# Editing a minibinder against a Halobellus LUD domain protein

The starting design is a 71-residue minibinder that lays its first strand alongside a strand of the target, a LUD domain-containing protein from Halobellus, and rests its third helix against a target helix.

Target sequence: MKTDSVDDFASSLSEAGGEYTRTTAREFETALSAAVELPAVGAPLGLDSVSLGGTDVQLPPTPRLLLEAETGVTRVHGGVIEHGSFVIRSDETGTEPVSLYPPKHVGVLRASDLHDDFDATASWLDGEFQSGRDSAVVATGASATADMGKIVDGVHGPQTVHAIILTDR

Starting binder sequence: MRRVRSVIVRKAKSKDPEERKRLALYPGEDVLEVGLVGDEDEPVPPLDLSDVPPELVTPEELPEKLREALR

Backbone model:
């Protein structure tokens, strides 16, 4: 019996090799500081209640910052409970490369953005694409490539993923 | 063996009548591109740098494609 969607998502994410922190908007900066490894690069979160302004996360993402960063911080627009997956809307602010290029990805998501499975993901993406969006990243777990540096013949996704889950949102 | 998979799902931007005919699409039906980003066995370039074109699926086919690619 499932008792809490956040607990189920966190369990699935953990089984896929990801980390997580449950927090509130008030405690967000403390949770962020604990999760990131510097240097950190980010894309705007697009949230009213939390932001990266005033933190050690550098914006906007430039090619140099992406190559140098230990952590990329982005909004995660959906969490897939069954699989522990992130759904990340691509945009013009650099969200996609920030989520993929640095060796650690810290994703910020609202508990209200969790959905059950990939059928729900497909429904959500259909709505996004009808609204004029044209791409998204769906990611499950951390990279298994053991010898990957920051750049090895291209992009391999992050070695470490960490969800910061805003439970009051 | 660890599983770490990312895919990029994109709305196909081609309005090429030949491509739509190849996929047997009805007028107005969307097609999606699904590309892998990295895998456990060998590094791959980002989707738009790959020698292998992304797989084309309809929105109805997307959930099963995600289950296959990300399991």
């Amino acid at each position: 019996m499932k008792t809490d969607s956040v607990d189920d998502f966190a369990s699935s994410l953990s089984e896929a090799g990801g980390e997580y922190t449950r927090t509130t908007a008030r405690e967000f900066e403390t949770a962020l500081s604990a999760a990131v490894e510097l240097p950190a690069v980010g894309a705007p979160l697009g949230l009213d209640s939390v932001s990266l302004g005033g933190t050690d996360v550098q914006l906007p993402p430039t090619p140099r910052l992406l190559l140098e960063a230990e952590t990329g911080v982005t909004r995660v627009h959906g969490g897939v409970i069954e699989h522990g997956s992130f759904v990340i809307r691509s945009d013009e602010t650099g969200t996609e490369p920030v989520s993929l290029y640095p060796p650690k990805h810290v994703g910020v998501l609202r508990a209200s953005d969790l959905h059950d499975d990939f059928d729900a993901t497909a429904s959500w993406l259909d709505g996004e694409f009808q609204s004029g969006r044209d791409s998204a990243v769906v990611a499950t777990g951390a990279s298994a490539t053991a010898d990957m540096g920051k750049i090895v013949d291209g992009v391999h996704g992050p070695q470490t993923v960490h969800a910061i889950i805003l439970t009051d949102r | 063996m660890r599983r770490v998979r990312s895919v990029i799902v994109r709305k196909a931007k081609s309005k090429d009548p030949e491509e739509r005919k190849r996929l047997a699409l009805y007028p107005g039906e969307d097609v999606l591109e699904v590309g892998l980003v990295g895998d456990e066995d060998e590094p791959v370039p980002p989707l738009d740098l790959s020698d292998v074109p992304p797989e084309l699926v309809t929105p109805e086919e997307l959930p099963e494609k995600l289950r296959e690619a990300l399991r």

Every structure and binding effect described here is computed, not measured.

Binder Arg5, Val7, Val9 and Lys11 form backbone hydrogen bonds with target Thr140, Val138, Ala136 and Asp134, respectively. In the binder's third helix, Leu62, Pro63, Leu66, Arg67 and Leu70 cover a largely nonpolar patch around target Phe118, Ala122 and Val138. Binder Lys13 and Arg67 add salt bridges to target Asp134 and Asp119.

Each candidate edits the binder and is compared with the parent, the best design so far. Edits carry forward only when a candidate becomes the parent.

## Candidate 1: Val4→Ile + Leu62→Phe + Pro63→Met

These edits bring a large predicted loss. In the parent, the binder's loop residue Val4 lies against target Gly141, Ala142 and Ser143, while Leu62 and Pro63 meet target Ala122. Larger side chains may crowd these sites, but the candidate has no reliable placement to confirm that.

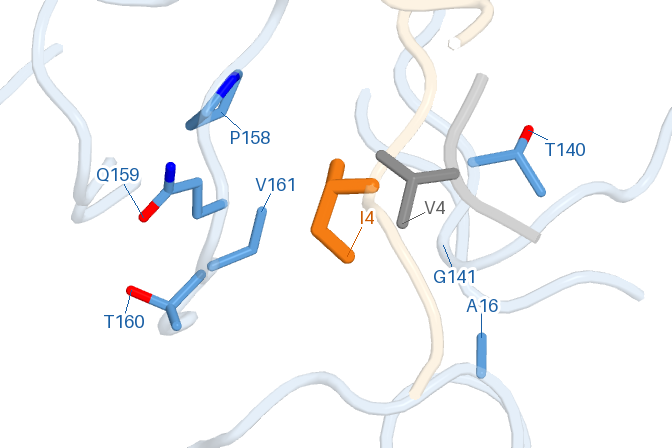
Val4→Ile near target Thr140, Gly141 and Pro158, with the old side chain gray, the new one orange and target residues blue. These views use one predicted model apiece and draw its polar contacts as dashes; the text follows the consensus of the predictions, so the two can differ.

## Candidate 2: Arg2→Ala + Arg5→Phe + Leu32→Ile

This set is predicted to destabilize the complex greatly, leaving its arrangement uncertain. In the parent, binder Arg2 grazes target Ala144, Arg5 pairs through its backbone, and Leu32, in the second helix, touches target Phe129. The loss cannot be divided between removing positive charge and reshaping a nonpolar contact.

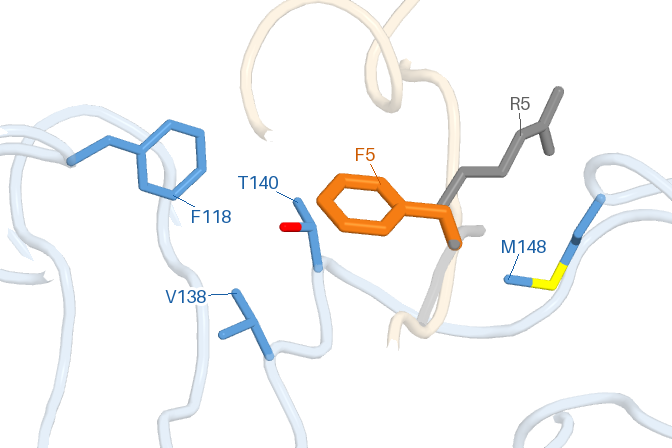
Arg5→Phe with target Phe118, Val138, Thr140 and Met148.

## Candidate 3: Pro63→Val

Pro63→Val alone gives a predicted loss, with no dependable binding geometry. The binder's proline sits against target Phe118, Asp119 and Ala122. Valine is similar in size but lacks the ring that restrains the backbone, so local shape may matter more here than nonpolar character.

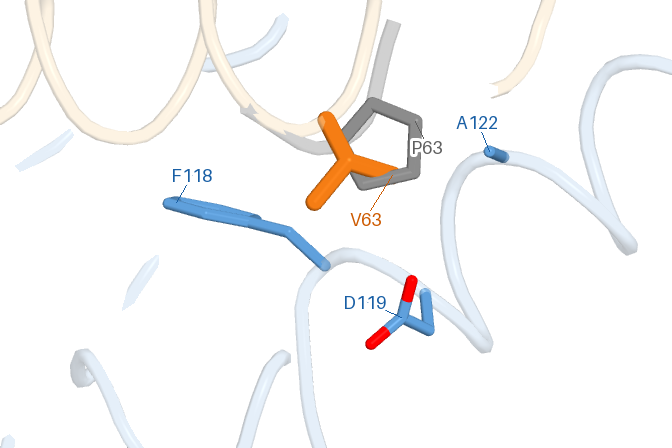
Pro63→Val with target Phe118, Asp119 and Ala122.

## Candidate 4: Val4→Met + Pro43→Asn + Arg67→Thr

The result is a predicted loss, and the binder's position is unresolved. Threonine cannot reproduce the salt bridge from binder Arg67 to target Asp119, which is one possible cause. Methionine also lengthens the side chain facing target Gly141, and asparagine loosens a binder loop that skims target Asp153 and His156.

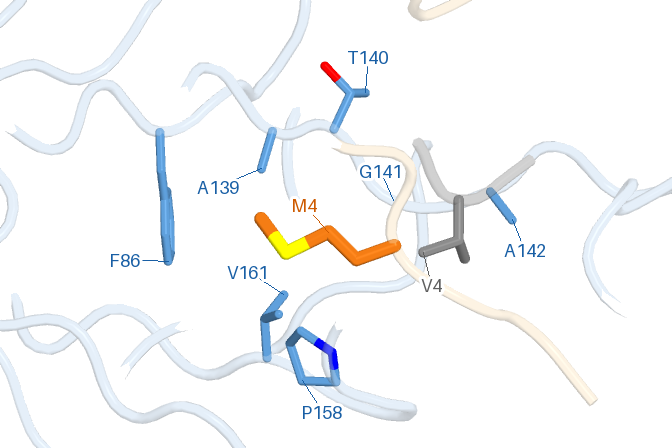
Val4→Met with target Ala139, Gly141, Ala142 and Pro158.

## Candidate 5: Pro63→Leu

Leucine at this position is predicted to destabilize the complex severely, and no trustworthy pose emerges. Both valine and leucine now fare worse than the binder's proline, suggesting that its compact, rigid ring suits the surface between target Phe118 and Ala122.

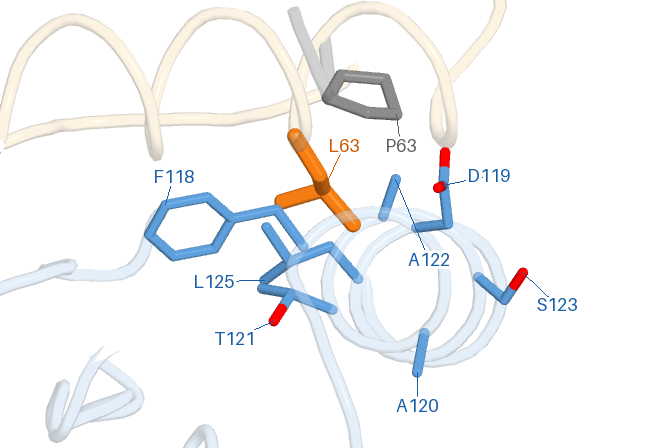
Pro63→Leu, overlaid on the parent's pose, with target Phe118, Asp119 and Ala122.

## Candidate 6: Val9→Tyr + Pro46→Trp + Pro63→Tyr

A large predicted loss follows, without a clear docking arrangement. In the parent, the binder's strand residue Val9 nestles against target Leu125 and Phe129, where tyrosine may be too big. Loop residue Pro46 has no stable contact, and replacing the sensitive Pro63 could account for the loss by itself.

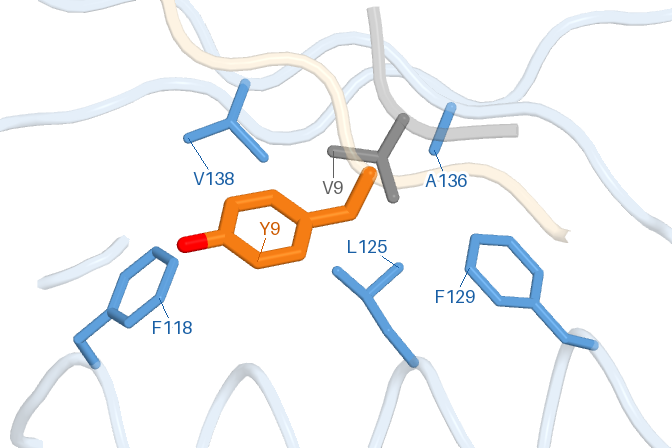
Val9→Tyr with target Leu125, Phe129, Ala136 and Val138.

## Candidate 7: Arg2→Lys + Arg5→Lys + Ile8→Phe

Together these are predicted to destabilize the complex, whose geometry becomes doubtful. Both lysines preserve charge, while phenylalanine enlarges a binder strand residue that only brushes target Glu96, Leu100, Ala136 and Val137. The parent's contacts do not single out a cause.

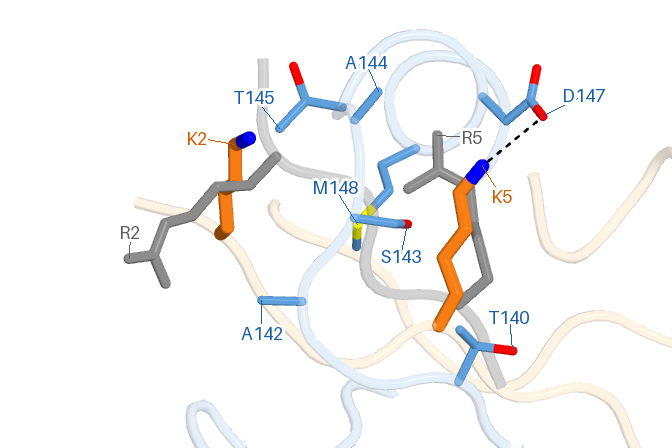
Arg5→Lys + Arg2→Lys with target Thr140, Ser143, Ala144 and Asp147.

## Candidate 8: Ile8→Val + Val44→Ala + Pro59→Ser

Trimming these side chains yields a predicted loss and an uncertain pose. All are peripheral in the parent: binder Ile8 lies near target Leu100, Val44 near target Val155, and Pro59 near target Ala122. Such faint contacts explain little, and the edits may instead affect the binder's own fold.

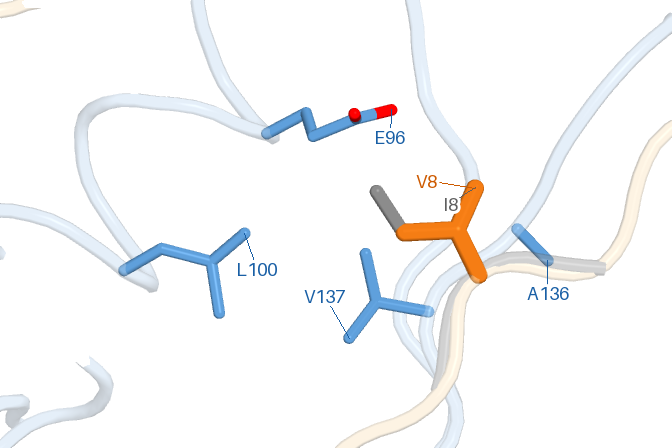
Ile8→Val with target Glu96, Leu100, Ala136 and Val137.

## Candidate 9: Val9→Trp + Val44→Asn + Pro46→Ile

The predicted loss is large, and the binder cannot be placed with confidence. Like tyrosine, tryptophan may overfill the space that binder Val9 occupies beside target Leu125 and Phe129. Neither aromatic is tested alone, however, and the two loop edits could contribute.

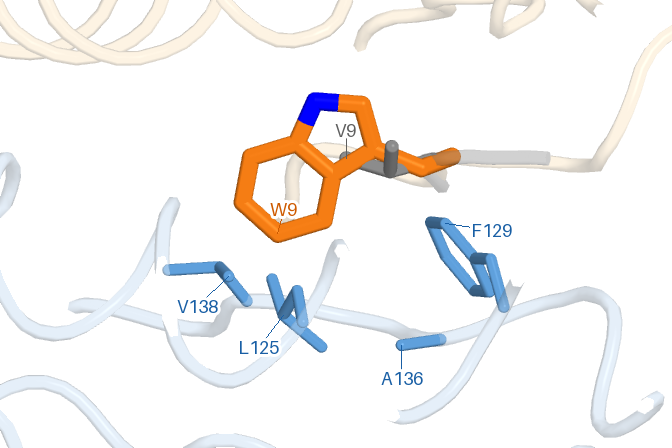
Val9→Trp with target Leu125, Phe129, Ala136 and Val138.

## Candidate 10: Arg5→Leu

This single edit causes a predicted loss and leaves the pose in doubt. Binder Arg5 bonds to target Thr140 through its backbone, which leucine could also do, so that contact does not explain the result. A backbone-only contact does not guarantee that the side chain is dispensable.

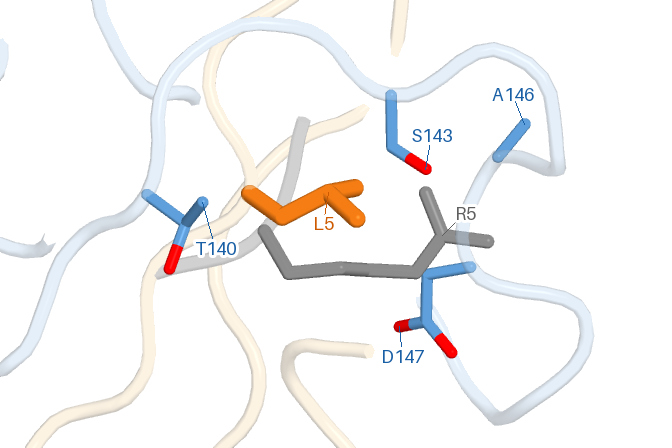
Arg5→Leu with target Thr140, Ser143, Ala146 and Asp147.

## Candidate 11: Val37→Ser + Leu47→Phe + Pro59→Met

Predicted binding is essentially unchanged, and the parent stays. In the binder's loop, Ser37 keeps valine's contact with target Leu100 and adds a hydrogen bond to the backbone of target His156. Binder Phe47 reaches target Pro97, where leucine had no lasting contact, and Met59 spreads across target Ala122, Asp126 and Phe129.

The binder also shifts, pulling its Val4 away from target Gly141 and Ala142. New contacts can apparently be offset by costs elsewhere.

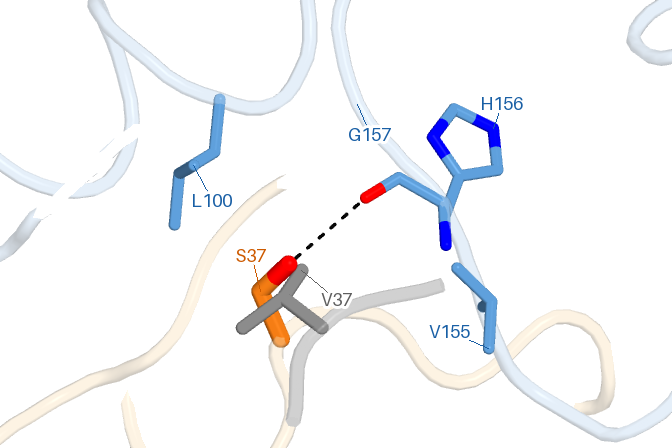
Val37→Ser with target Leu100, Val155, His156 and Gly157.

## Candidate 12: Val4→Pro + Arg5→Gln + Leu62→Asp

This combination is predicted to destabilize the complex strongly, with no convincing pose. Aspartate puts a charge where binder Leu62 covers target Ala122, and proline constrains the backbone just before the paired strand. Either could be costly, as could losing Arg5.

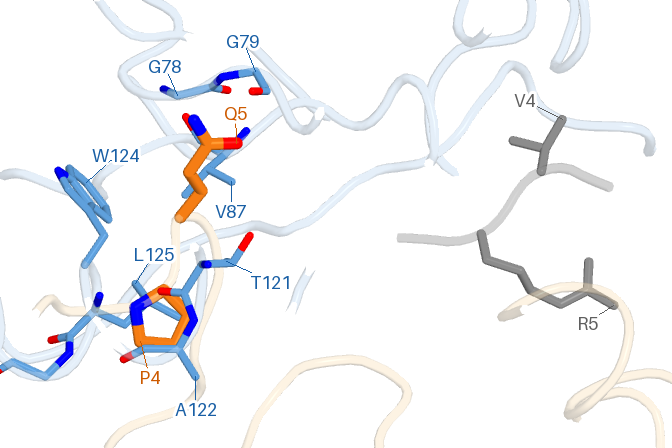
Val4→Pro + Arg5→Gln, overlaid on the parent's pose, with target Thr121, Ala122, Trp124 and Leu125.

## Candidate 13: Val7→Trp + Leu32→Tyr + Pro45→His

Here there is a predicted loss, and the interface is poorly defined. Binder Val7 both pairs with and presses against target Val138, so tryptophan might push the strands apart. Tyrosine adds bulk beside target Phe129, while binder Pro45 has no persistent contact to lose.

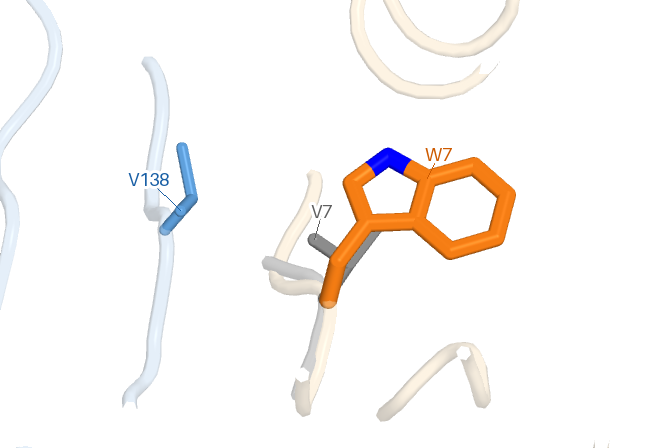
Val7→Trp with target Val138.

## Candidate 14: Lys13→Asn + Pro63→Tyr + Arg67→Lys

A large predicted loss results, with the binding mode unsettled. Asparagine lacks the charge that links binder Lys13 to target Asp134, whereas lysine retains the charge facing target Asp119. With binder Pro63 also replaced, the value of either salt bridge remains unknown.

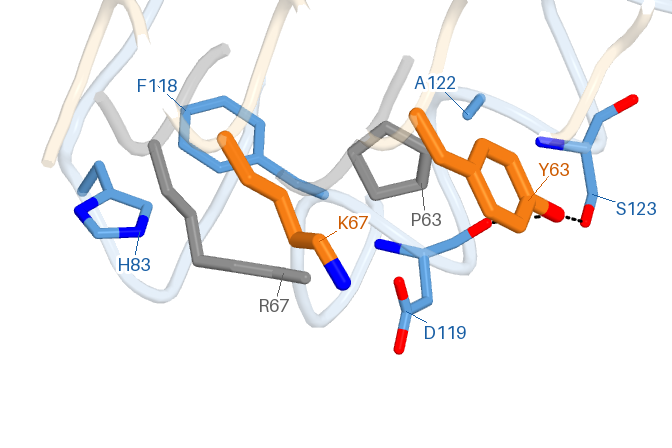
Pro63→Tyr + Arg67→Lys with target His83, Phe118, Asp119 and Ala122.

## Candidate 15: Ser6→Lys + Ile8→His + Pro63→Leu

These edits produce a large predicted loss and no reliable complex. Binder Ser6 and Ile8 lightly touch target Leu100 and Val137, nonpolar neighbors that may not suit lysine or histidine. Pro63→Leu is very costly alone, so this says little about the strand edits.

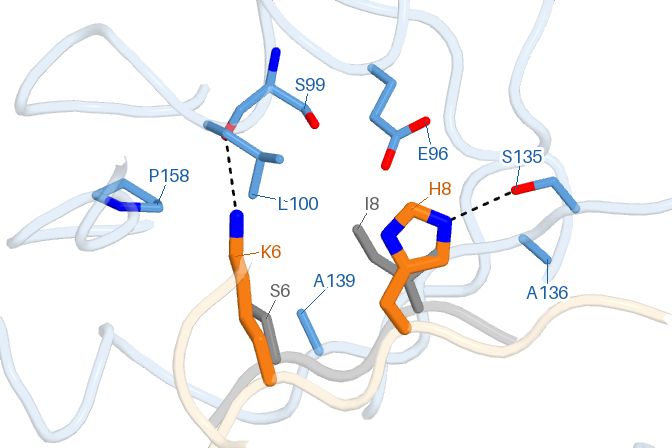
Ser6→Lys + Ile8→His with target Glu96, Leu100, Ala136 and Ala139.

## Candidate 16: Pro59→Met

Pro59→Met is predicted to stabilize the complex, and this candidate becomes the parent. Proline, in the binder's third helix, only grazes target Ala122. Methionine lies across target Ala122, Asp126 and Phe129, and its long, flexible side chain probably helps by covering more of that helix face. The binder moves, and its Val4 loses contact with target Ala142.

The same edit appears in candidate 11, so the other two edits there seem jointly to cancel its benefit.

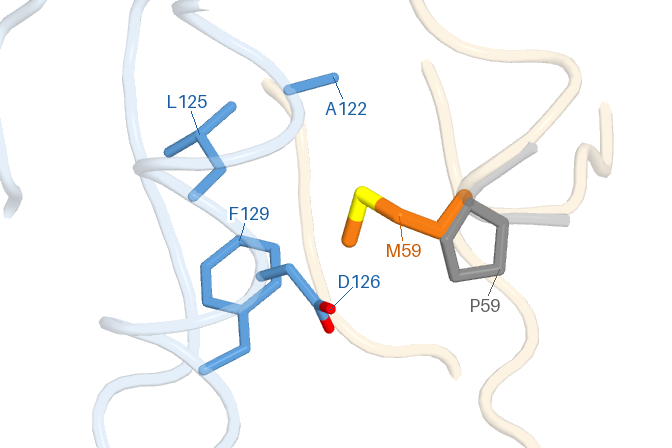
Pro59→Met with target Ala122, Leu125, Asp126 and Phe129.

## Candidate 17: Ala12→Pro + Pro45→Gly + Leu47→Phe

The predicted gain is large, and these edits join Met59 in a new parent. None of the three original loop residues holds a steady target contact. Binder Phe47 now settles against target Glu96, Pro97, Leu100 and Tyr101, and its backbone hydrogen-bonds to Glu96. Binder Gly45 brushes target Pro97, while Pro12 still has no steady partner.

As the pose shifts, binder Ile8 engages target Glu96 and Leu100, binder Arg10 hydrogen-bonds to target Ser135, and binder Leu32 leaves target Phe129. Glycine's flexibility may let the aromatic ring reach this largely nonpolar patch, but no candidate isolates any of these edits.

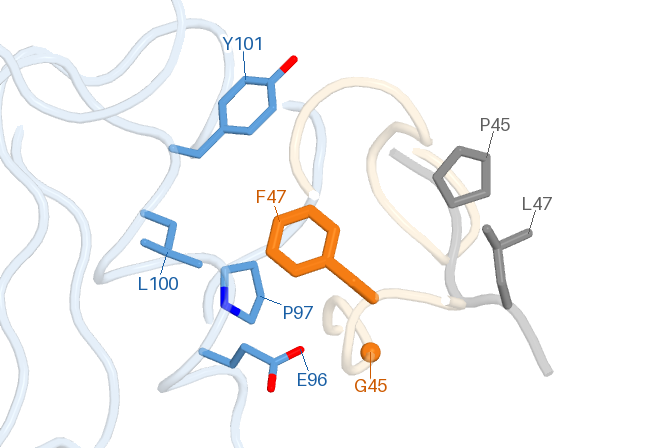
Leu47→Phe + Pro45→Gly with target Glu96, Pro97, Leu100 and Tyr101, the old binder overlaid on the new pose.

## Candidate 18: Ser6→Asp + Glu40→Leu + Arg67→Val

This candidate shows a large predicted loss, so the parent stays. In that parent, the binder's loop residue Glu40 makes a salt bridge, a backbone hydrogen bond and side-chain contact with target Arg64, and leucine keeps none of them. Binder Val67 retains target Phe118 but loses His83. Binder Asp6 touches target Ala139 as serine does, yet the neighboring backbone bond between binder Arg5 and target Thr140 disappears.

Binder Leu32 also loses target Tyr101, and binder Leu70 trades target Val138 for His83 and Thr140. The broken charge pair and shortened strand pairing are plausible causes, though the edits cannot be separated.

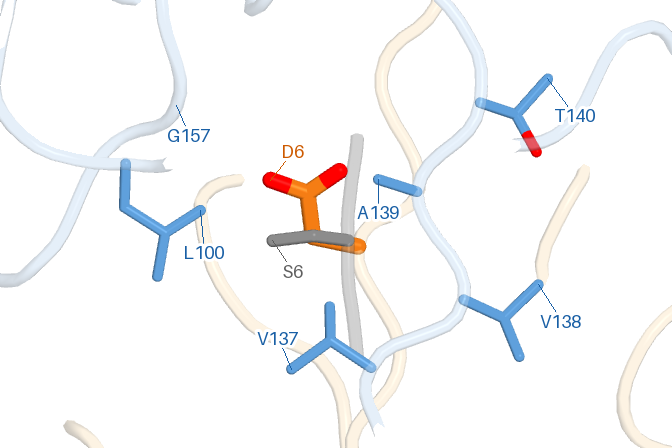
Ser6→Asp with target Leu100, Val138, Ala139 and Thr140.

## The final design

Candidate 17 is the best overall, carrying Ala12→Pro + Pro45→Gly + Leu47→Phe + Pro59→Met. It shows a large predicted gain over the start, with a confidently modelled interface.

Final binder sequence: MRRVRSVIVRKPKSKDPEERKRLALYPGEDVLEVGLVGDEDEPVGPFDLSDVPPELVTMEELPEKLREALR

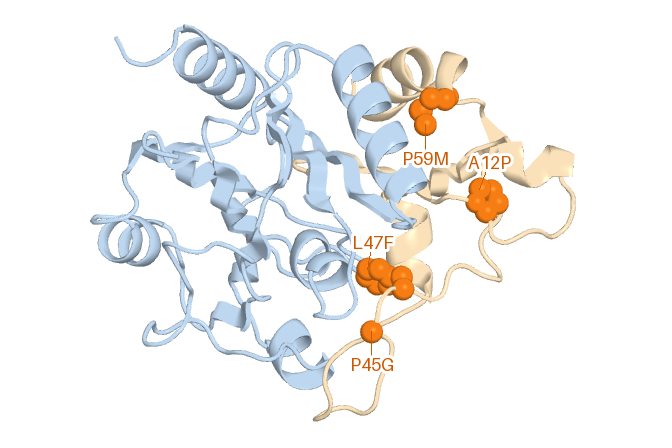
The final complex, with the target pale blue, the binder pale orange and side chains that differ from the start as orange spheres.

## What this target wants from a binder

The predictions favor a strand paired along target Asp134 to Thr140, with compact nonpolar side chains at binder positions 7 and 9. In the third helix, they favor methionine at 59 reaching target Phe129, proline at 63, and leucines at 62, 66 and 70 covering target Phe118, Ala122 and Val138.

The favored design also covers the patch around target Pro97, Leu100 and Tyr101 with nonpolar binder residues Ile8, Leu32, Leu36, Val44 and Phe47, the last preceded by a flexible Gly45. Complementary charges complete the interface: binder Glu40 and Asp41 meet target Arg64, binder Arg10 meets target Glu96, and binder Lys13 meets target Asp134.

The clearest predicted penalties come from replacing binder Pro63 or Arg5, both tested singly. Combined edits argue more tentatively against bulky aromatics at binder positions 7 and 9, a charge at 62, and removing the acid at 40.